# Side-chain swaps in a minibinder against the bacterial arginine repressor

A histidine, whose ring can both stack and form hydrogen bonds, sits near the end of a helix in the bacterial arginine repressor, just ahead of a short strand. This surface is the site for a helical minibinder of 66 residues.

Target sequence: MNKYSKAYRQKILREIIDMMGIGDQWHLLRELKRRGITTTQATISRDLHEMGVVKTRVAPGVYVYKYEVLGSLPKSILSQRLKIMFENFVVDVCGTENLILVKTSPGNASGVASLIDLMKFDEVLGTIAGDDTILVVIKDKHKRKKIEAKFISLWKKEGKEEELDNTSKKAQDIKMGKRRTAVRNP

Starting binder: QSEVDRITQRLFDRYYYEGYVGLSRREAEAMLRALDRYRPVDEDAAENLDYARRMADELLRAADAQ

Here is the predicted structure of the unmutated complex.
Amino acid sequence: MNKYSKAYRQKILREIIDMMGIGDQWHLLRELKRRGITTTQATISRDLHEMGVVKTRVAPGVYVYKYEVLGSLPKSILSQRLKIMFENFVVDVCGTENLILVKTSPGNASGVASLIDLMKFDEVLGTIAGDDTILVVIKDKHKRKKIEAKFISLWKKEGKEEELDNTSKKAQDIKMGKRRTAVRNP
Amino acid sequence: QSEVDRITQRLFDRYYYEGYVGLSRREAEAMLRALDRYRPVDEDAAENLDYARRMADELLRAADAQ
């Protein structure tokens, strides 16, 4: 039984790829094991695919794992990539004023943020990414809810743990609506 | 070491790096046949199998279009 979450494993993979010139999965498996993560080549292949990592030739017969060059991809492919990354890595979306916070699994914020930037949404001025949080800056606060709803629809396509959170939020929203009419107008 | 490990590694290398160049319809069918015999023991193994099947199916569709 593997005690480490997918999010944690992919955070460590990202660190390895960012800092080391590894170009084969055996070295990835060994480095993961050195860091306390035991897994399989199939799991790593799926992880790398989800993270947008490709095997890039840097010299004849020499390969390294690098992030796919996103700016050269057709917009339809970028849109598919964004959907995949939201479904797999986003754990929460919430907003206030002209800001949206997109919470991700550890180590995945920068990849998601890069795709958001490349999509060139009219409503989005830009993004800043930490390790597990993206701050999305909206040009006009009156349009924030529209783009926020769009991000939520990308995130909840598969109906996983986010549905449990959403169900609790819906119940709270109903109760809060009741309380708002009775309480907040002193 | 498993057959799923070898199939997924080959599909990953071909999908992103080579665009499935050099994989034939016969290879895709063999991969799908091997995957049919695999019985996942947990959710992670099931996701890996699903990943492998989707990629092999894509290869098969590409071969049919030619």
């Amino acid at each position: 039984m593997n005690k480490y979450s997918k999010a944690y494993r992919q955070k460590i993979l990202r660190e390895i790829i960012d800092m080391m010139g590894i170009g084969d999965q055996w070295h990835l498996l060994r480095e993961l094991k050195r860091r306390g993560i035991t897994t399989t080549q199939a799991t790593i292949s799926r992880d790398l695919h989800e993270m947008g990592v490709v095997k890039t030739r840097v010299a004849p017969g020499v390969y390294v794992y690098k992030y796919e060059v996103l700016g050269s991809l057709p917009k339809s492919i970028l849109s598919q990539r964004l959907k995949i990354m939201f479904e797999n890595f986003v754990v929460d979306v919430c907003g206030t004023e002209n800001l949206i916070l997109v919470k991700t699994s550890p180590g995945n914020a920068s990849g998601v943020a890069s795709l958001i930037d490349l999509m060139k949404f009219d409503e989005v001025l830009g993004t800043i990414a930490g390790d597990d949080t993206i701050l999305v800056v909206i040009k006009d606060k009156h349009k924030r809810k529209k783009i926020e709803a769009k991000f939520i629809s990308l995130w909840k396509k598969e109906g996983k743990e986010e549905e449990l959170d959403n169900t609790s939020k819906k119940a709270q929203d109903i109760k809060m609506g009741k309380r708002r009419t009775a309480v907040r107008n002193p | 070491q498993s057959e799923v490990d070898r199939i997924t590694q080959r599909l990953f290398d071909r999908y992103y790096y080579e665009g499935y160049v050099g994989l034939s319809r016969r290879e895709a069918e063999a991969m799908l046949r091997a995957l049919d015999r695999y019985r996942p023991v947990d959710e992670d193994a099931a996701e890996n199998l699903d990943y492998a099947r989707r990629m092999a199916d894509e290869l098969l569709r590409a071969a049919d279009a030619q």

All structures and binding effects here are model predictions, and experiments might show something different. Target residues are marked as such, and all others are the binder's.

## Q9E/M55L

These swaps put an acid on helix 1 and a branched side chain on helix 3. The starting design has no reliable placement on the target, so its contacts are unknown. Relative to it, Q9E/M55L is likely detrimental to binding. The mutant also lacks a settled pose, leaving no contacts to explain the result.

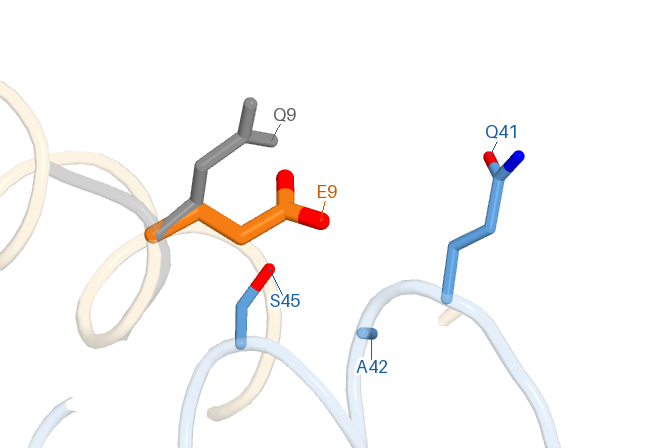
Q9E near target Q41, A42 and S45, with the old binder overlaid on the new pose, the old side chain gray, the new one orange and target residues blue. These views use one predicted model apiece and draw its polar contacts as dashes; only those that persist from model to model count as bonds in the text.

## M55L/D57Q

M55L now accompanies the removal of a charge on helix 3, again with no known prior contacts. The complex is likely looser than with the starting design. Its geometry remains uncertain, and the start is retained.

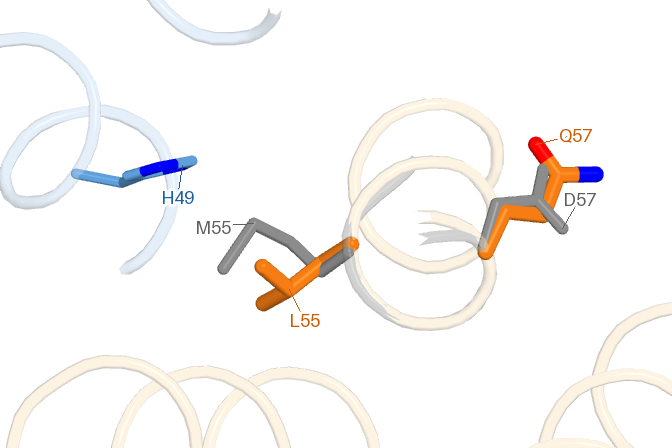
M55L/D57Q near target H49, with the old binder overlaid on the new pose.

## D5W/Y16E/Y51N

This mutant adds a tryptophan to helix 1 and replaces tyrosines on helices 1 and 3, none of these positions having assignable contacts. Its predicted affinity trails that of the start. No dependable pose emerges to suggest why.

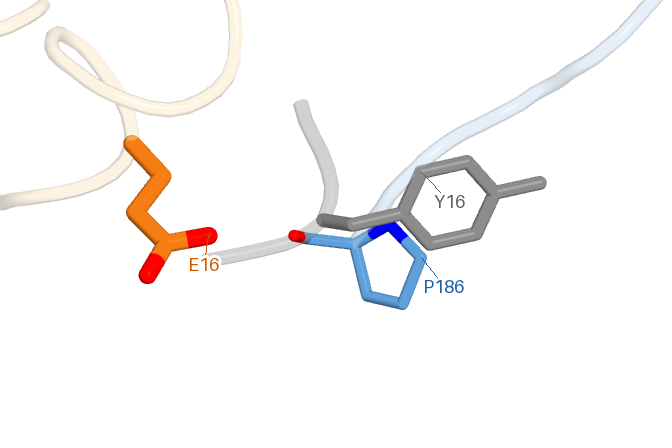
Y16E near target P186, with the old binder overlaid on the new pose.

## Y16A/M55L

Y16 on helix 1 shrinks to alanine alongside M55L, still in the unplaced starting binder. The pair is likely beneficial for binding, and this mutant becomes the best design so far.

A defined pose appears. A16 rests against target V54 and forms a backbone-to-backbone hydrogen bond with target K55, while L55 grazes target H49. A small side chain plausibly lets the helix approach the strand closely enough for that bond. M55L also occurs in two unsuccessful mutants, which points toward Y16A, but neither swap is tested alone.

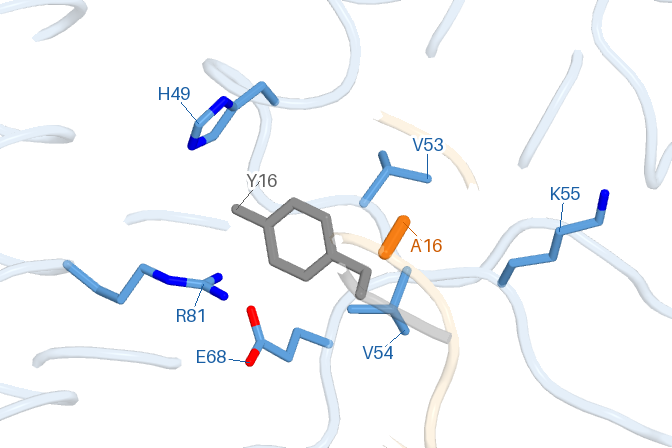
Y16A with target H49, V53, V54, K55, E68 and R81.

## Q9E/Y17R/D44E/D57Q

On helix 1, Q9 brushes target Q25, Q41 and S45, and Y17 lies against target Y63. On helix 3, D44 forms a salt bridge with target R46, and D57 has no lasting contact. The mutant complex is likely tighter than with the best design so far, and all four swaps carry forward.

E9 keeps the same light contacts, R17 packs against both target K55 and Y63, and A16 adds packing with target K55. E44 trades the salt bridge for a hydrogen bond to target T43, while Q57 stays unengaged. Hydrogen bonds from the E18 backbone to target K55 and from Y51 to target S45 are lost. Better packing along the strand may outweigh these losses.

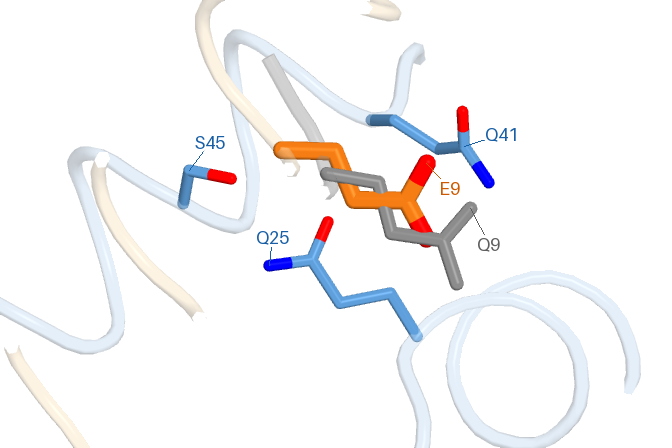
Q9E with target Q25, Q41 and S45.

## E44M/L55E/E58A

All three swaps lie on helix 3, where E44 bonds to target T43, L55 grazes target H49 and E58 has no stable partner. Predicted affinity falls far below that of the best design so far. The binder loses its defined pose. Removing a hydrogen bond and charging a nonpolar position could both contribute.

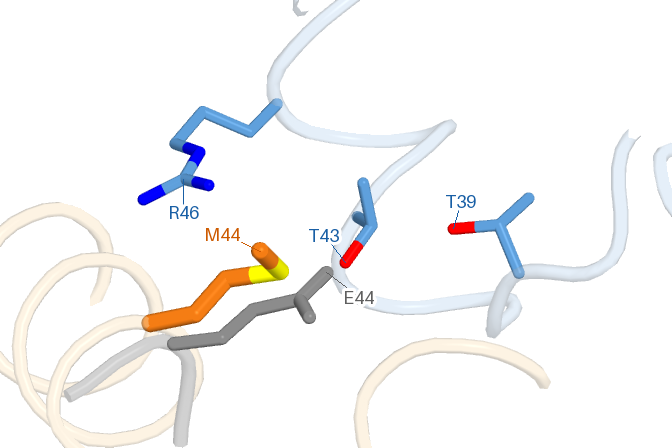
E44M, overlaid on the earlier pose, with target T39, T43 and R46.

## E9Q/E18S/E47R

Three glutamates change: E9 brushes target Q25, Q41 and S45, E18 makes no persistent contact, and E47 on helix 3 pairs with target R46. The combination is likely neutral for binding and is not kept.

The pose shifts, with Q9 keeping the light contacts and S18 still free. R47 packs against target R46, whose salt bridge passes to E44. That replacement acid may compensate for the charge reversal.

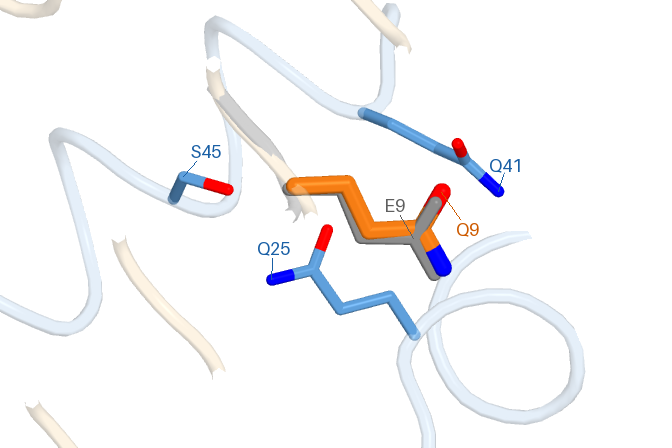
E9Q with target Q25, Q41 and S45.

## F12M/Q66E

F12 on helix 1 nestles against target S45, L48 and H49, whereas the terminal Q66 has no regular partner. The mutant complex is likely far looser than with the best design so far, and it has no reliable pose. Flexible methionine may be a poor substitute for the broad, rigid ring, although an effect of Q66E cannot be excluded.

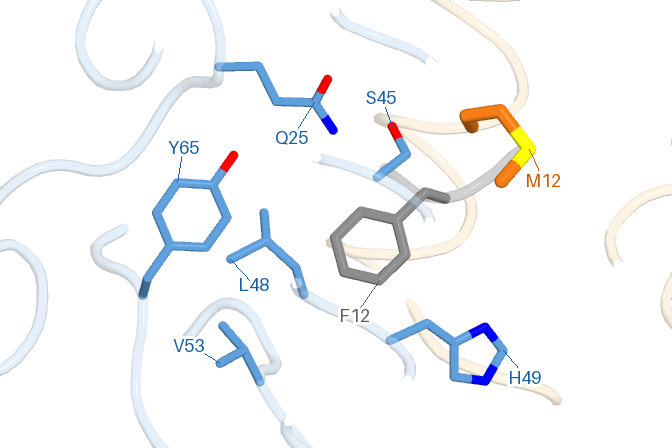
F12M, overlaid on the earlier pose, with target Q25, S45, L48, H49, V53 and Y65.

## D13L/R17K/E58S

D13 on helix 1 forms a salt bridge with target K55, R17 lies against target K55 and Y63, and E58 is unengaged. Computed affinity roughly equals that of the best design so far, which stays in place.

In a shifted pose, L13 packs against target K55 and K17 retains only target Y63. S58 meets target I84 and hydrogen bonds to target E87 and N88, while Y15 gains target R81 and I84. Meanwhile, A16 loses packing with target K55, Y51 loses packing with target S45, and N48 loses its bond to target R46. Gains and losses appear to cancel.

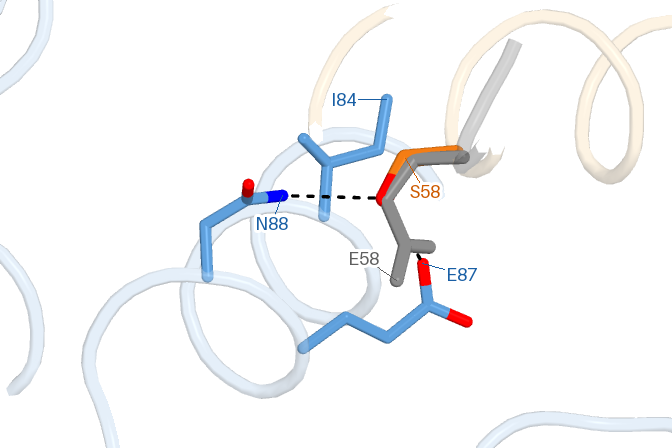
E58S near target I84, E87 and N88, with the old binder overlaid on the new pose.

## S2T/E3A/T8A

Near the N terminus, S2 and E3 make no lasting contact, while T8 on helix 1 rests on target A42. These swaps are likely beneficial for binding and give the new best design so far.

T2 and A3 remain free, and A8 keeps its packing while its backbone bonds to target S45. D5 gains a hydrogen bond to target T40, and Y51 regains its bond to the backbone of target S45. Alanine may stabilize helix 1 and let it sit closer, though the individual effects are unresolved.

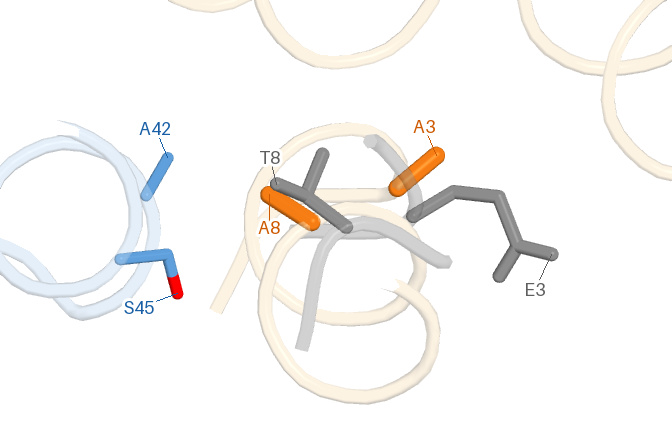
T8A/E3A with target A42 and S45.

## N48D/Y51F

On helix 3, N48 touches target A42 and hydrogen bonds to target T43 and R46. Y51 lies across target S45, R46 and H49, bonding to the serine's backbone and to the histidine. The mutant complex is likely far looser than with the best design so far.

The pose shifts, and F51 keeps the packing but neither hydrogen bond. D48 still bonds to target T43 and forms a salt bridge with target R46, while E44 leaves target T43 for a salt bridge with target R9. The new ion pairs apparently cannot offset the missing hydroxyl, the cost of partly burying an aspartate, or both.

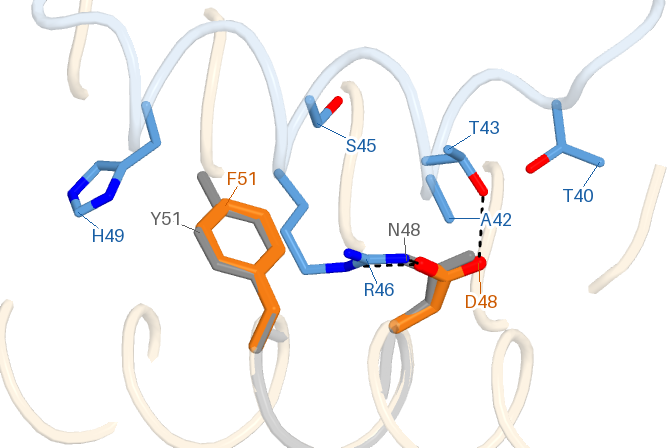
N48D/Y51F near target A42, T43, S45, R46 and H49, with the old binder overlaid on the new pose.

## A16P/Y20F/L55F/R61K

A16 sits on target V54 and K55 with its backbone bond, and the loop residue Y20 skims target Q80 and I84. L55 by now packs against target H49, and R61 on helix 3 is free. The mutant's predicted affinity trails that of the best design so far by a wide margin.

No settled pose remains. Proline lacks an amide hydrogen and distorts helices, so it may disrupt the close backbone approach, but the other swaps could share responsibility.

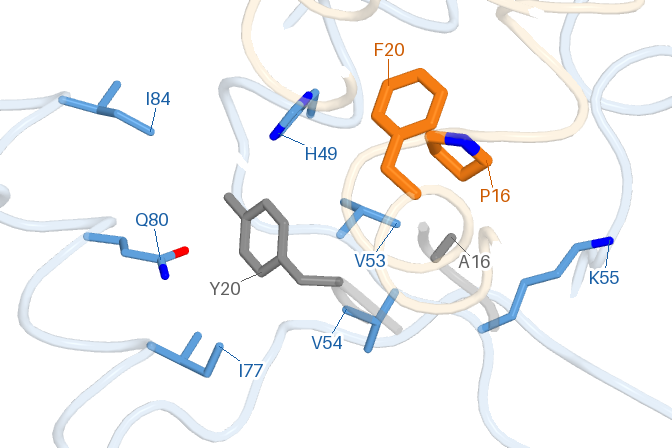
A16P/Y20F, overlaid on the earlier pose, with target H49, V54, K55, I77, Q80 and I84.

## D13N/Y20M/L55G/R61Q

Here D13, the salt-bridge partner of target K55, changes along with Y20 near target Q80 and I84, L55 on target H49, and the free R61. The set is likely very detrimental to binding, and the binder's placement becomes uncertain. Glycine removes packing and may weaken helix 3. Losing the D13 charge is a less compelling explanation, since the mutant containing D13L tolerates it.

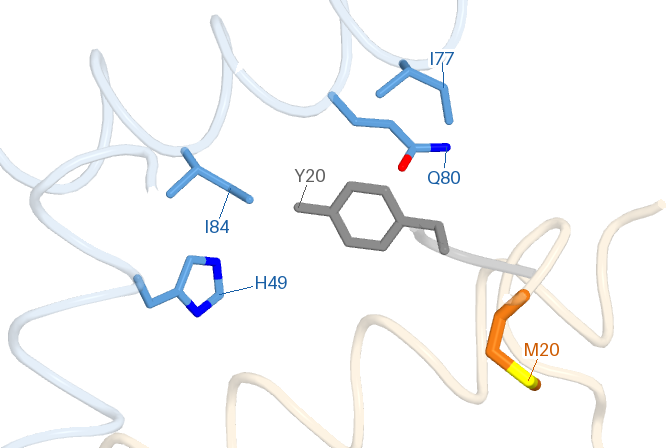
Y20M, overlaid on the earlier pose, with target H49, I77, Q80 and I84.

## D5I/E47D/L55K

D5 hydrogen bonds to target T40 and the backbone of target A42, E47 pairs with target R46, and L55 covers target H49. The mutant complex is likely much looser than with the best design so far and lacks a dependable pose. Isoleucine cannot make the aspartate's bonds, D47 has a shorter reach, and lysine charges a packing position. Any of these could matter.

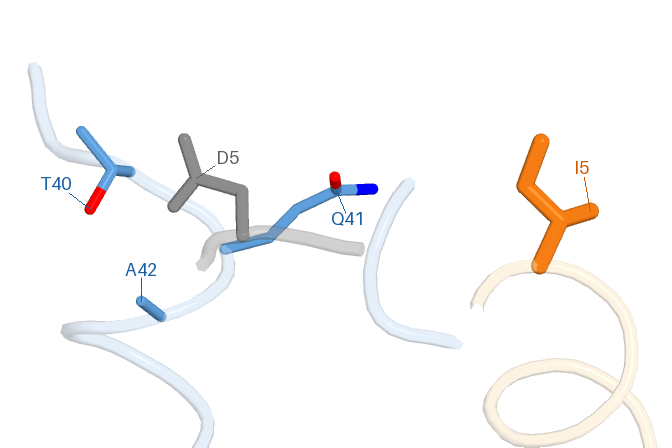
D5I, overlaid on the earlier pose, with target T40, Q41 and A42.

## R6I/L59F

Neither R6 on helix 1 nor L59 on helix 3 holds a stable contact with the target. The predicted affinity conferred by R6I/L59F far exceeds that of the best design so far, and both swaps are kept. I6 and F59 are equally unengaged, so direct contacts do not explain the gain. Better packing within the binder is one possibility.

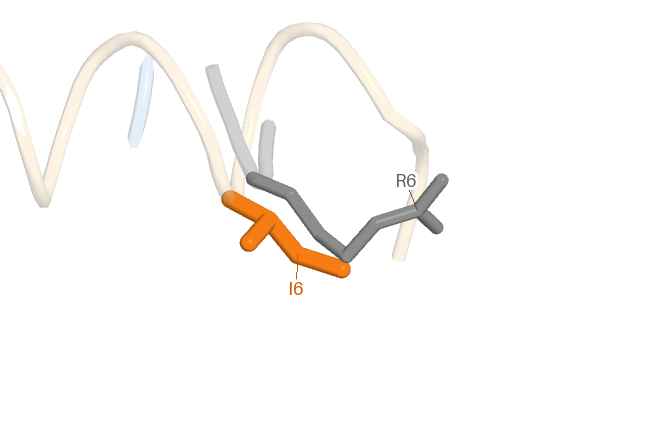
R6I, with no target residue close enough to be drawn.

## The resulting design and what the target favors

The best design overall carries S2T/E3A/R6I/T8A/Q9E/Y16A/Y17R/D44E/M55L/D57Q/L59F. It has a confidently modelled interface and is predicted to bind far better than the start.

Final binder: QTAVDIIAERLFDRYAREGYVGLSRREAEAMLRALDRYRPVDEEAAENLDYARRLAQEFLRAADAQ

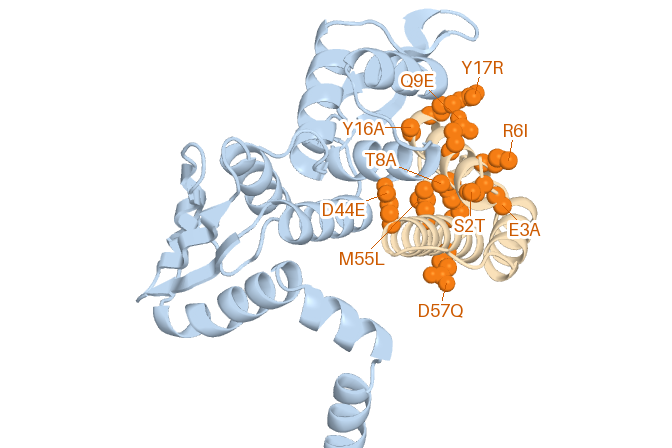
The final complex, with the target pale blue, the binder pale orange and side chains that differ from the start as orange spheres.

The predictions favor surrounding target H49 with aromatic and nonpolar side chains, here F12, Y15, Y51 and L55, with the hydroxyl of Y51 available for hydrogen bonding. They favor alanine where helix 1 approaches the target, at position 8 against target A42 and position 16 against target V54 and K55.

Polar partners complete the modelled interface: D5 for target T40 and A42, E44 and N48 for target T43, and N48 and E47 for target R46. D13 and the long R17 side chain engage target K55, while Y20 and E58 bond to target Q80. The salt bridges from positions 13 and 47 appear replaceable when other contacts compensate, and the hydrophobic pair I6 and F59 is favored despite lying outside the interface.

Although each is tested only alongside other swaps, the predictions argue against losing the ring at 12, placing proline at 16, putting glycine, phenylalanine or a charge at 55, and altering the hydrogen-bonding groups at 5, 48 and 51.